Mutations at an antibody interface with a Colwellia STAS domain

The antibody Fv covered a mostly helical face of its target, a STAS domain protein from Colwellia. Aromatic and aliphatic side chains made up much of this surface, with basic residues in the adjoining loops. All structures and binding outcomes described here were computed predictions, not measurements.

Target sequence: MSKANIVLNHGTLTVSGQLSRHSVAHIKNSEYVNWFAHGAINVDLSDVSKVDTAGLAWLFYLLEQAAHHSCQLSFSNIPEKLTKLITLSGVDGLLPITCD

Starting design: VH: QITLKESGPTLVKPTQTLTLTCTFSGFSLSTFGDGVSWIRQPPGKALEWLALILIGNIRFNNPSLKSRLTVTKDTSKNQVVLTMTNMDPVDTATYYCARMDFRQYFDYWGQGTLVTVSS VL: DIQMTQSPSSLSTSVGDRVTITCRASQGIIEYLAWYQQKPGKAPKLLIYEASTLQSGVASRFSGSGSGTDFTFTISSLQPEDVATYFCQQTEYLPLTFGQGTKLEIK

Structure prediction before any mutation:
């Protein structure tokens, strides 16, 4: 089974591997709470190798969970595959993206 | 227990707009992993995927129908609404709503509603 | 768009026989394929997902195999209640697409 690797370091949540139907379901609720205790997190997506509709749904779930914990999220290094999926889905501009 | 049911008109004239409502229970579009899709089947023909709606207003429409499709949701009522403009007799079909889980397969379906487009 | 081509388009065989239906994708879809059963006037029922995994509550005489572009659906011993149309669906690419179906009848 493919998996995602998610590491928090200095307010940056680095996501690598597959952001897909088989990987995002394994993330425990306690991990979300621990991440959002930081108050502001940038989600770095530069090393995501595959993304599907479940992966995109997870990013929006992450936004909602962060808001519940009064944590500001931003997203950076959006892979081209994810950009295409965002455009197809009609949610352009709904993810807070930080450009470098 | 997961259920879905389609409701709306069964007869529509050419050029009119079709509005169908899917009322569902046993799952929610406010949680990760669940979606509602619209799928149609012309009499005697293959199923055609129309649209998908997920958490956060994530929406996908079949590009073959271009901008004719709008899908919206009311999460508090567990309803999804399909609007399809400029109906034509070739759009005559049974319209289904179905639950899509995170595996991206349709494991629960409504009973379907036949929509006839004629003068 | 990914075209899903099923073979045969119709099949008539006897109770107890082994039934084999194939599905070909126009591009590789890994194992992201489902098989559905549809009886007249009814909504489809999911039988198999991820090419070979049996959906909960589905009889063990149904099975699936394959990966990439070529997939097979098998009924090991046909029962009278298996009279239906069977079709595949790919879930790797949008738009989601279905095979045209195989109508299964009993002689």

Numbering runs sequentially along each chain, not by an antibody scheme. Residues marked heavy or light belong to the binder. Each variant was built on the best design so far, the incumbent, and compared with it.

Heavy Phe102Tyr added a hydroxyl to a CDR-H3 ring that lay against target Arg21 and Ala25. The variant was predicted to bind about as tightly as the starting design and was not kept. Tyrosine touched the same residues, so the hydroxyl seemed to be tolerated without adding much.

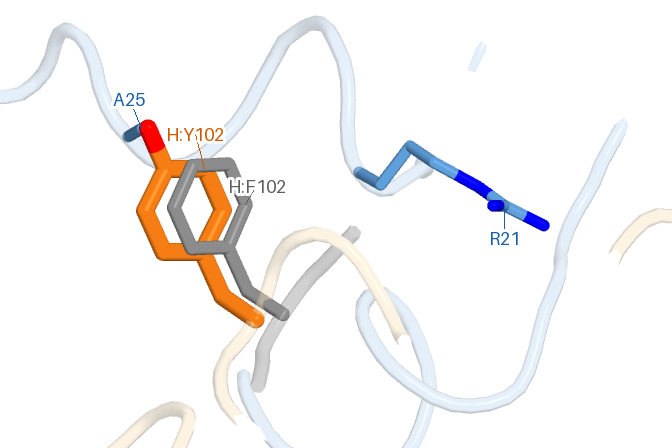
Heavy Phe102Tyr is shown with the old side chain gray, the new one orange, and target Arg21 and Ala25 blue. Throughout, dashed lines are the polar contacts of just the one model drawn; the text counts only contacts that most of the models share.

Heavy Gln104Glu put a charge on a CDR-H3 residue that hydrogen-bonded to target Arg21, Asp52 and Thr53. Predicted affinity fell, and glutamine stayed. The glutamate formed a salt bridge with Arg21 and hydrogen bonds to target Thr53 and the Ala54 backbone, but it sat close to Asp52. Repulsion between the carboxylates probably outweighed the gains.

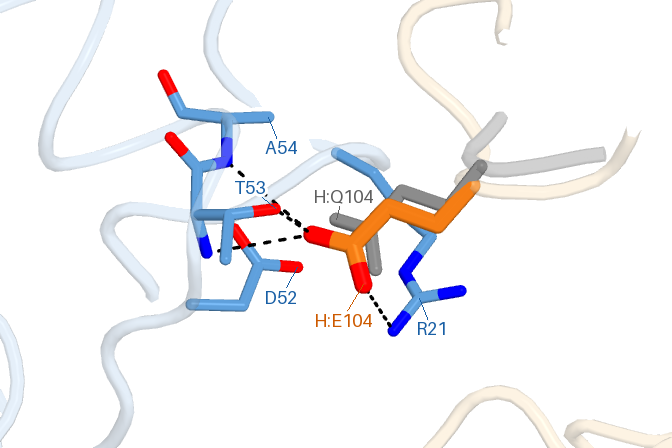
Heavy Gln104Glu is shown with target Arg21, Asp52, Thr53 and Ala54.

Light Ile30Glu replaced a CDR-L1 residue that grazed target Lys50. It roughly tied with the incumbent on predicted affinity and was set aside. A salt bridge to Lys50 formed, and heavy Phe32 reached target Ala25. The ion pair may only have repaid the cost of taking water from its charges.

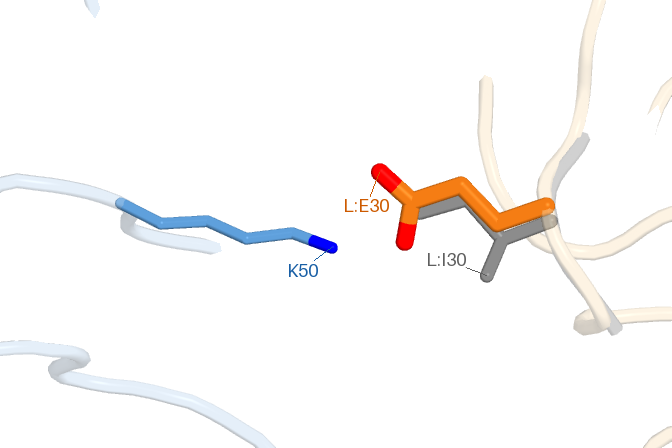
Light Ile30Glu is shown with target Lys50.

Heavy Phe32Tyr came with light Glu92Gly. The CDR-H1 phenylalanine nestled among target Val24, Ala57, Trp58 and Tyr61, while the CDR-L3 glutamate paired with target Lys50. This sequence was predicted to bind far more loosely and was dropped. It had no reliable bound structure. Burying a hydroxyl or losing the salt bridge could each have hurt.

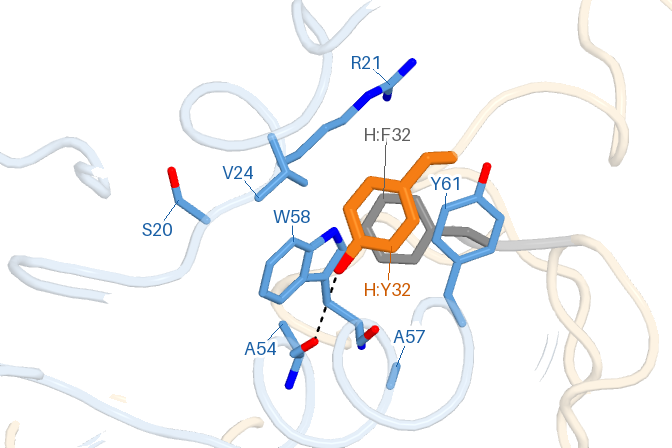
Heavy Phe32Tyr is shown with target residues including Val24, Ala57, Trp58 and Tyr61.

Heavy Tyr105Asp changed a CDR-H3 residue in marginal contact with target Arg21. Computed affinity stayed about level, and tyrosine remained. The aspartate found no lasting partner on the target. Heavy Arg103 and Gln104 lost their hydrogen bonds to Arg21 while light Glu92 gained a salt bridge to it, perhaps an even trade.

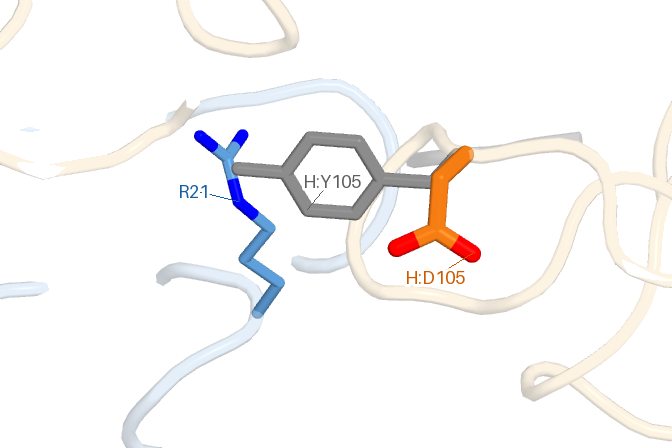
Heavy Tyr105Asp is shown with target Arg21.

Heavy Met100Asn and heavy Phe102Tyr were combined in CDR-H3, where the methionine brushed target Thr53 and the ring rested on target Arg21 and Ala25. The pair won on predicted affinity and became the incumbent. Asn100 made no steady target contact, but Tyr102 added target Ala54, heavy Ile55 reached target Phe60, and light Glu92 bridged to Arg21. Heavy Gln104 let go of Arg21, and light Glu50 lost its hydrogen bond to target His22. Since Phe102Tyr alone had tied, Met100Asn apparently mattered, by itself or with the tyrosine, possibly by reshaping the loop.

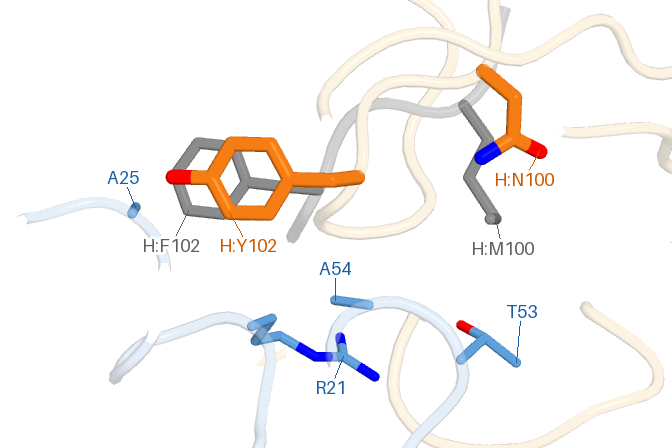
Heavy Met100Asn and Phe102Tyr are shown with target Arg21, Ala25, Thr53 and Ala54.

Heavy Gly56Glu introduced a side chain where CDR-H2 skimmed target Phe60, Val91 and Leu94. Predicted binding was far looser, so glycine stayed. No dependable pose emerged, but a carboxylate would suit that hydrophobic patch poorly, and the loop may have needed glycine's small size or backbone freedom.

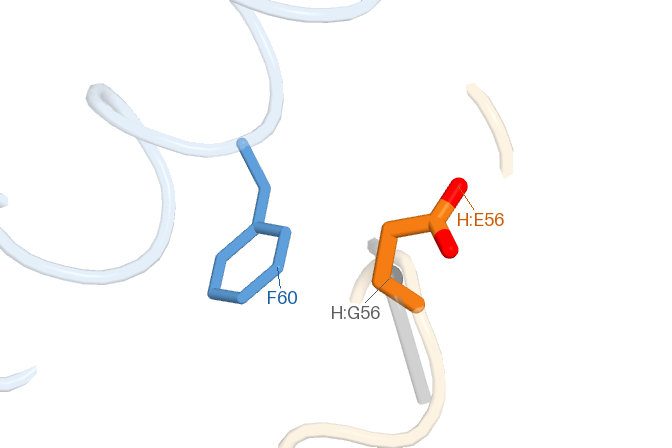
Heavy Gly56Glu is shown with target Phe60.

Heavy Gly56Ser altered the same glycine, alongside heavy Ser30Asp at a CDR-H1 position that lightly touched target Tyr61 and Glu64. Predicted affinity fell steeply, and neither was kept. The complex could not be modelled with confidence. Aspartate may have repelled Glu64, although a need for glycine would account for both variants at heavy position 56.

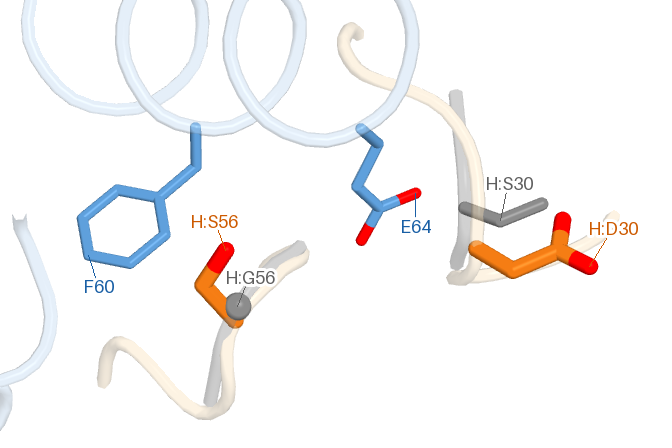
Heavy Gly56Ser and Ser30Asp are laid onto the earlier design's pose, with target Phe60 and Glu64.

Light Leu94Ile moved the branch point of a CDR-L3 side chain that just reached target Thr53. It lost heavily to the incumbent on predicted affinity and was discarded. No trustworthy pose was found, and so slight a contact did not explain the loss. Branching nearer the backbone may have disturbed the loop.

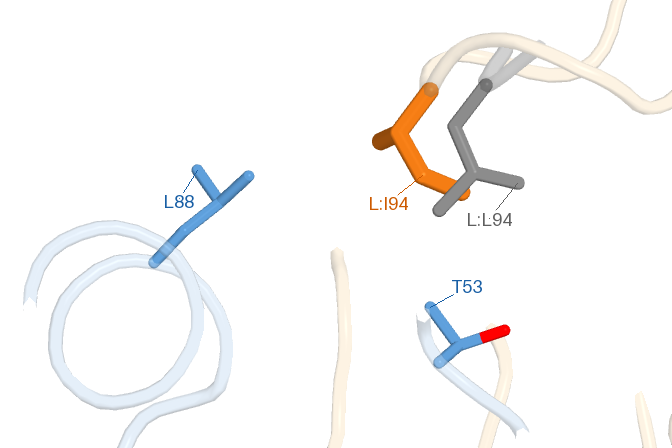
Light Leu94Ile is shown with target Thr53 and Leu88.

Heavy Phe32Val removed the ring that now lay against target Val24, Ala25, Ala57, Trp58 and Tyr61. The variant was predicted to bind more loosely, and phenylalanine stayed. Valine held on to Ala57, Trp58 and Tyr61 but lost Val24 and Ala25. Though hydrophobic, it appeared too short to span the site.

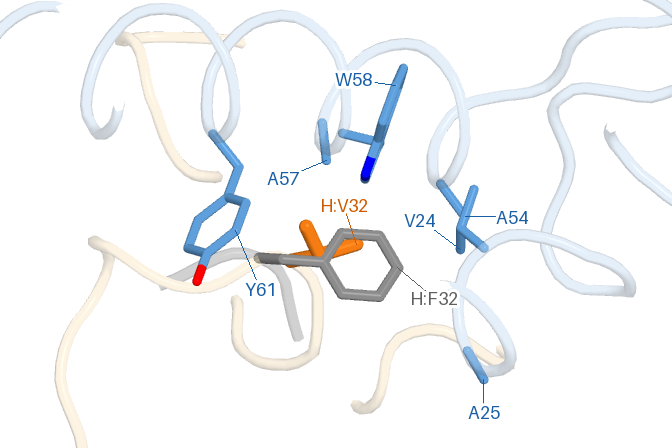
Heavy Phe32Val is shown with target Val24, Ala25, Ala54, Ala57, Trp58 and Tyr61.

Heavy Gln104Asn shortened a side chain that, in the incumbent, hydrogen-bonded to target Thr53. Predicted affinity rose, and the mutation was carried forward. Asparagine preserved that bond, and light Thr91 gained a hydrogen bond to target Arg21. The shorter amide may have let its neighbours settle better, without bringing a negative charge near target Asp52 as glutamate had.

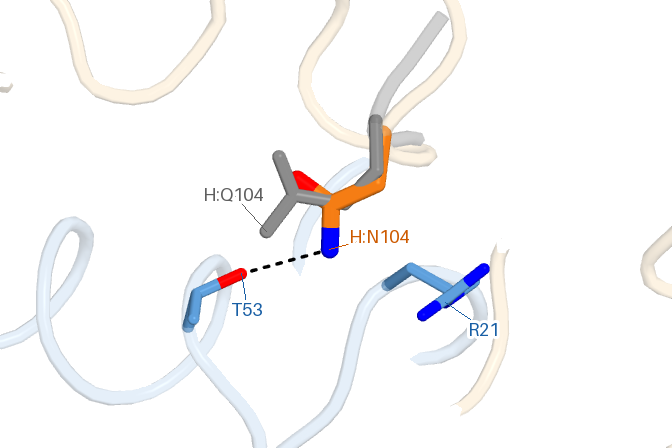
Heavy Gln104Asn is shown with target Arg21 and Thr53.

Heavy Phe32Leu was paired with heavy Arg103Glu. The phenylalanine filled its hydrophobic site, while the CDR-H3 arginine leaned on target Arg21 and made a backbone hydrogen bond to it. The variant lost by a wide margin on computed affinity and was dropped. Leucine, like valine, missed target Val24 and Ala25. Glu103 touched target Arg21 and His22 without the hydrogen bond, and heavy Ile55 came off target Phe60. Either mutation could have contributed.

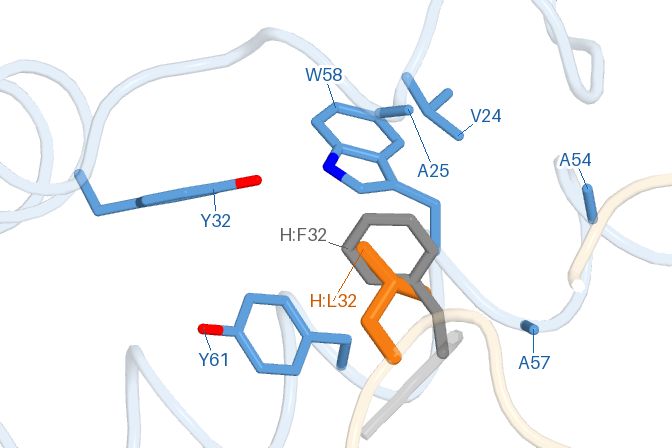
Heavy Phe32Leu is shown with target residues including Val24, Ala25, Trp58 and Tyr61.

Heavy Phe32Thr put a small polar residue in place of the ring stretching from target Val24 to Tyr61. This sequence was predicted to bind far more loosely and was rejected. Threonine kept no stable target contact. It resembles valine in shape, so its hydroxyl probably added a polarity penalty to the lack of reach.

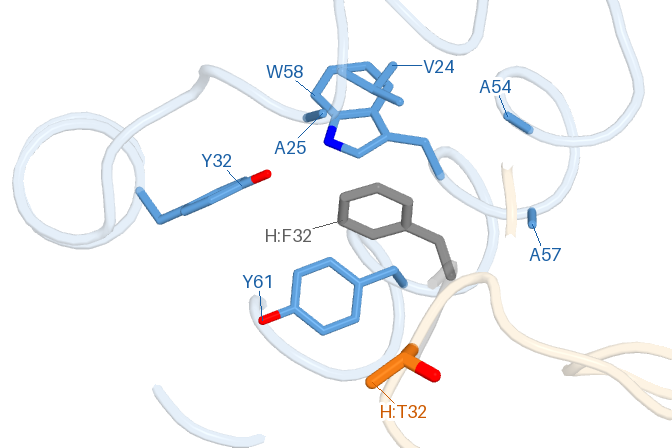
Heavy Phe32Thr is shown with target residues including Val24, Ala57, Trp58 and Tyr61.

Heavy Gly33Glu changed the neighbouring CDR-H1 residue, which had no persistent contact with the target. Modelled affinity rose, and this variant became the incumbent. The glutamate did not engage the target either, but heavy Thr31 now rested against target Tyr61. The benefit was presumably indirect, perhaps from a less flexible loop.

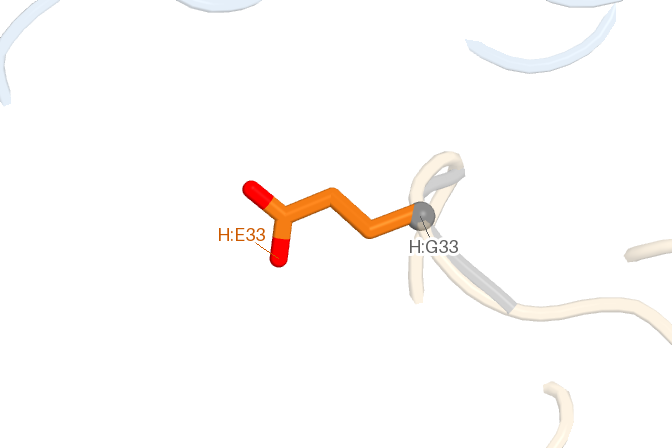
Heavy Gly33Glu is shown with no target residue near enough to draw.

Light Thr91Ile and light Glu92Arg came together in CDR-L3. The threonine hydrogen-bonded to target Arg21, and the glutamate formed salt bridges with target Arg21 and Lys50. The pair lost badly on predicted affinity and was not kept. No reliable pose remained to inspect. Removing the hydroxyl and placing a positive charge beside basic residues were both plausible causes.

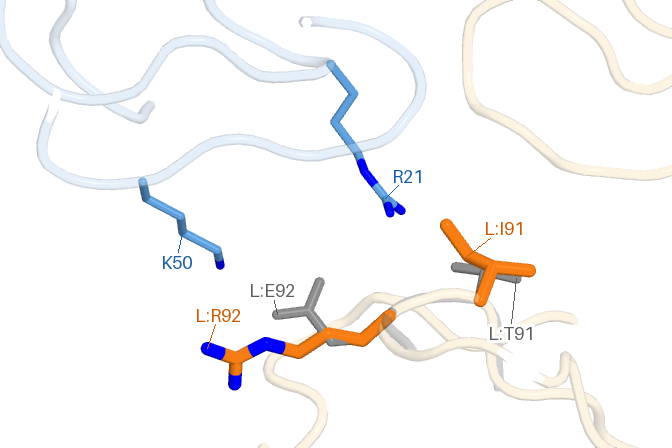
Light Thr91Ile and Glu92Arg are laid onto the earlier design's pose, with target Arg21 and Lys50.

Heavy Leu54Thr replaced a CDR-H2 residue in glancing contact with target Thr53 and Ala57. Binding was predicted to be far looser, and leucine stayed. Threonine only grazed Ala57, a change too small to explain the result. The leucine may have supported the loop bearing heavy Ile55 and Ile58.

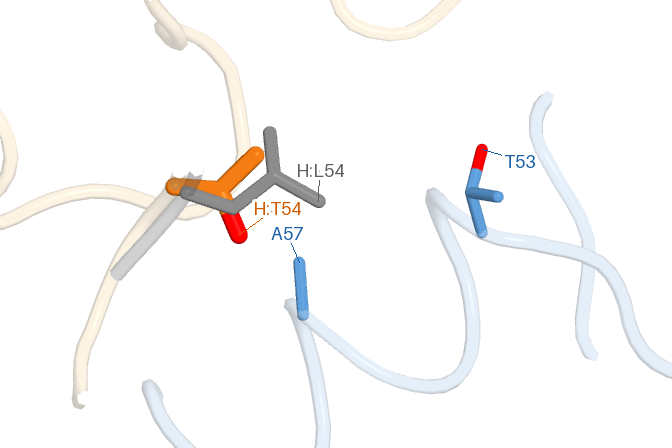
Heavy Leu54Thr is shown with target Thr53 and Ala57.

The best design overall carried heavy Gly33Glu, Met100Asn, Phe102Tyr and Gln104Asn, with the light chain unchanged. It was predicted to bind far better than the starting design, and its interface was modelled with confidence.

Final design: VH: QITLKESGPTLVKPTQTLTLTCTFSGFSLSTFEDGVSWIRQPPGKALEWLALILIGNIRFNNPSLKSRLTVTKDTSKNQVVLTMTNMDPVDTATYYCARNDYRNYFDYWGQGTLVTVSS VL: DIQMTQSPSSLSTSVGDRVTITCRASQGIIEYLAWYQQKPGKAPKLLIYEASTLQSGVASRFSGSGSGTDFTFTISSLQPEDVATYFCQQTEYLPLTFGQGTKLEIK

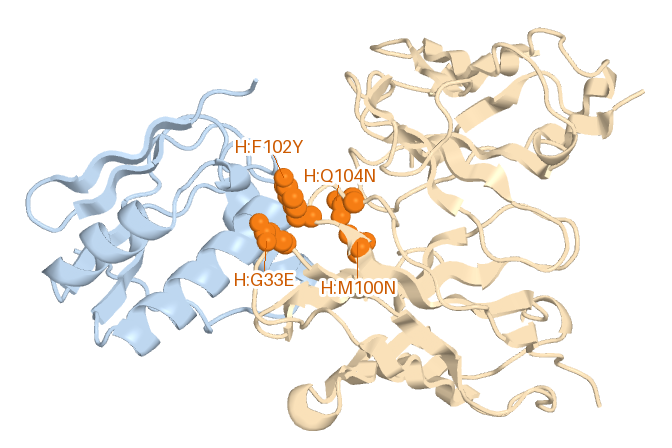
The final complex is shown with the target pale blue, the binder pale orange, and side chains that differ from the start as orange spheres.

Taken together, the predictions favored a hydrophobic core with a polar edge. Heavy position 32 did best with phenylalanine, which spanned target Val24, Ala25, Ala57, Trp58 and Tyr61. Heavy Ile55, Ile58 and Phe60 covered the surface around target Ala57, Phe60 and Leu88, and heavy Arg59 paired its backbone with that of target Ser89, though none of these was varied. At the edge, the favored arrangement was a short neutral amide at heavy 104 for target Thr53 and an acid at light 92 for target Arg21 and Lys50. Arg21 was also held by aromatic rings at heavy 102 and light 32, and by hydrogen bonds from heavy Arg103 and light Thr91. Heavy Glu33 and Asn100, the latter alongside Tyr102, were favored without steady target contacts of their own.

The predictions argued against smaller or polar residues at heavy 32, an acid beside target Asp52, and, less certainly, loss of the acid at light 92. They also favored keeping heavy Leu54, heavy Gly56 and light Leu94, where sparse contact with the target did not mean a residue was free to change.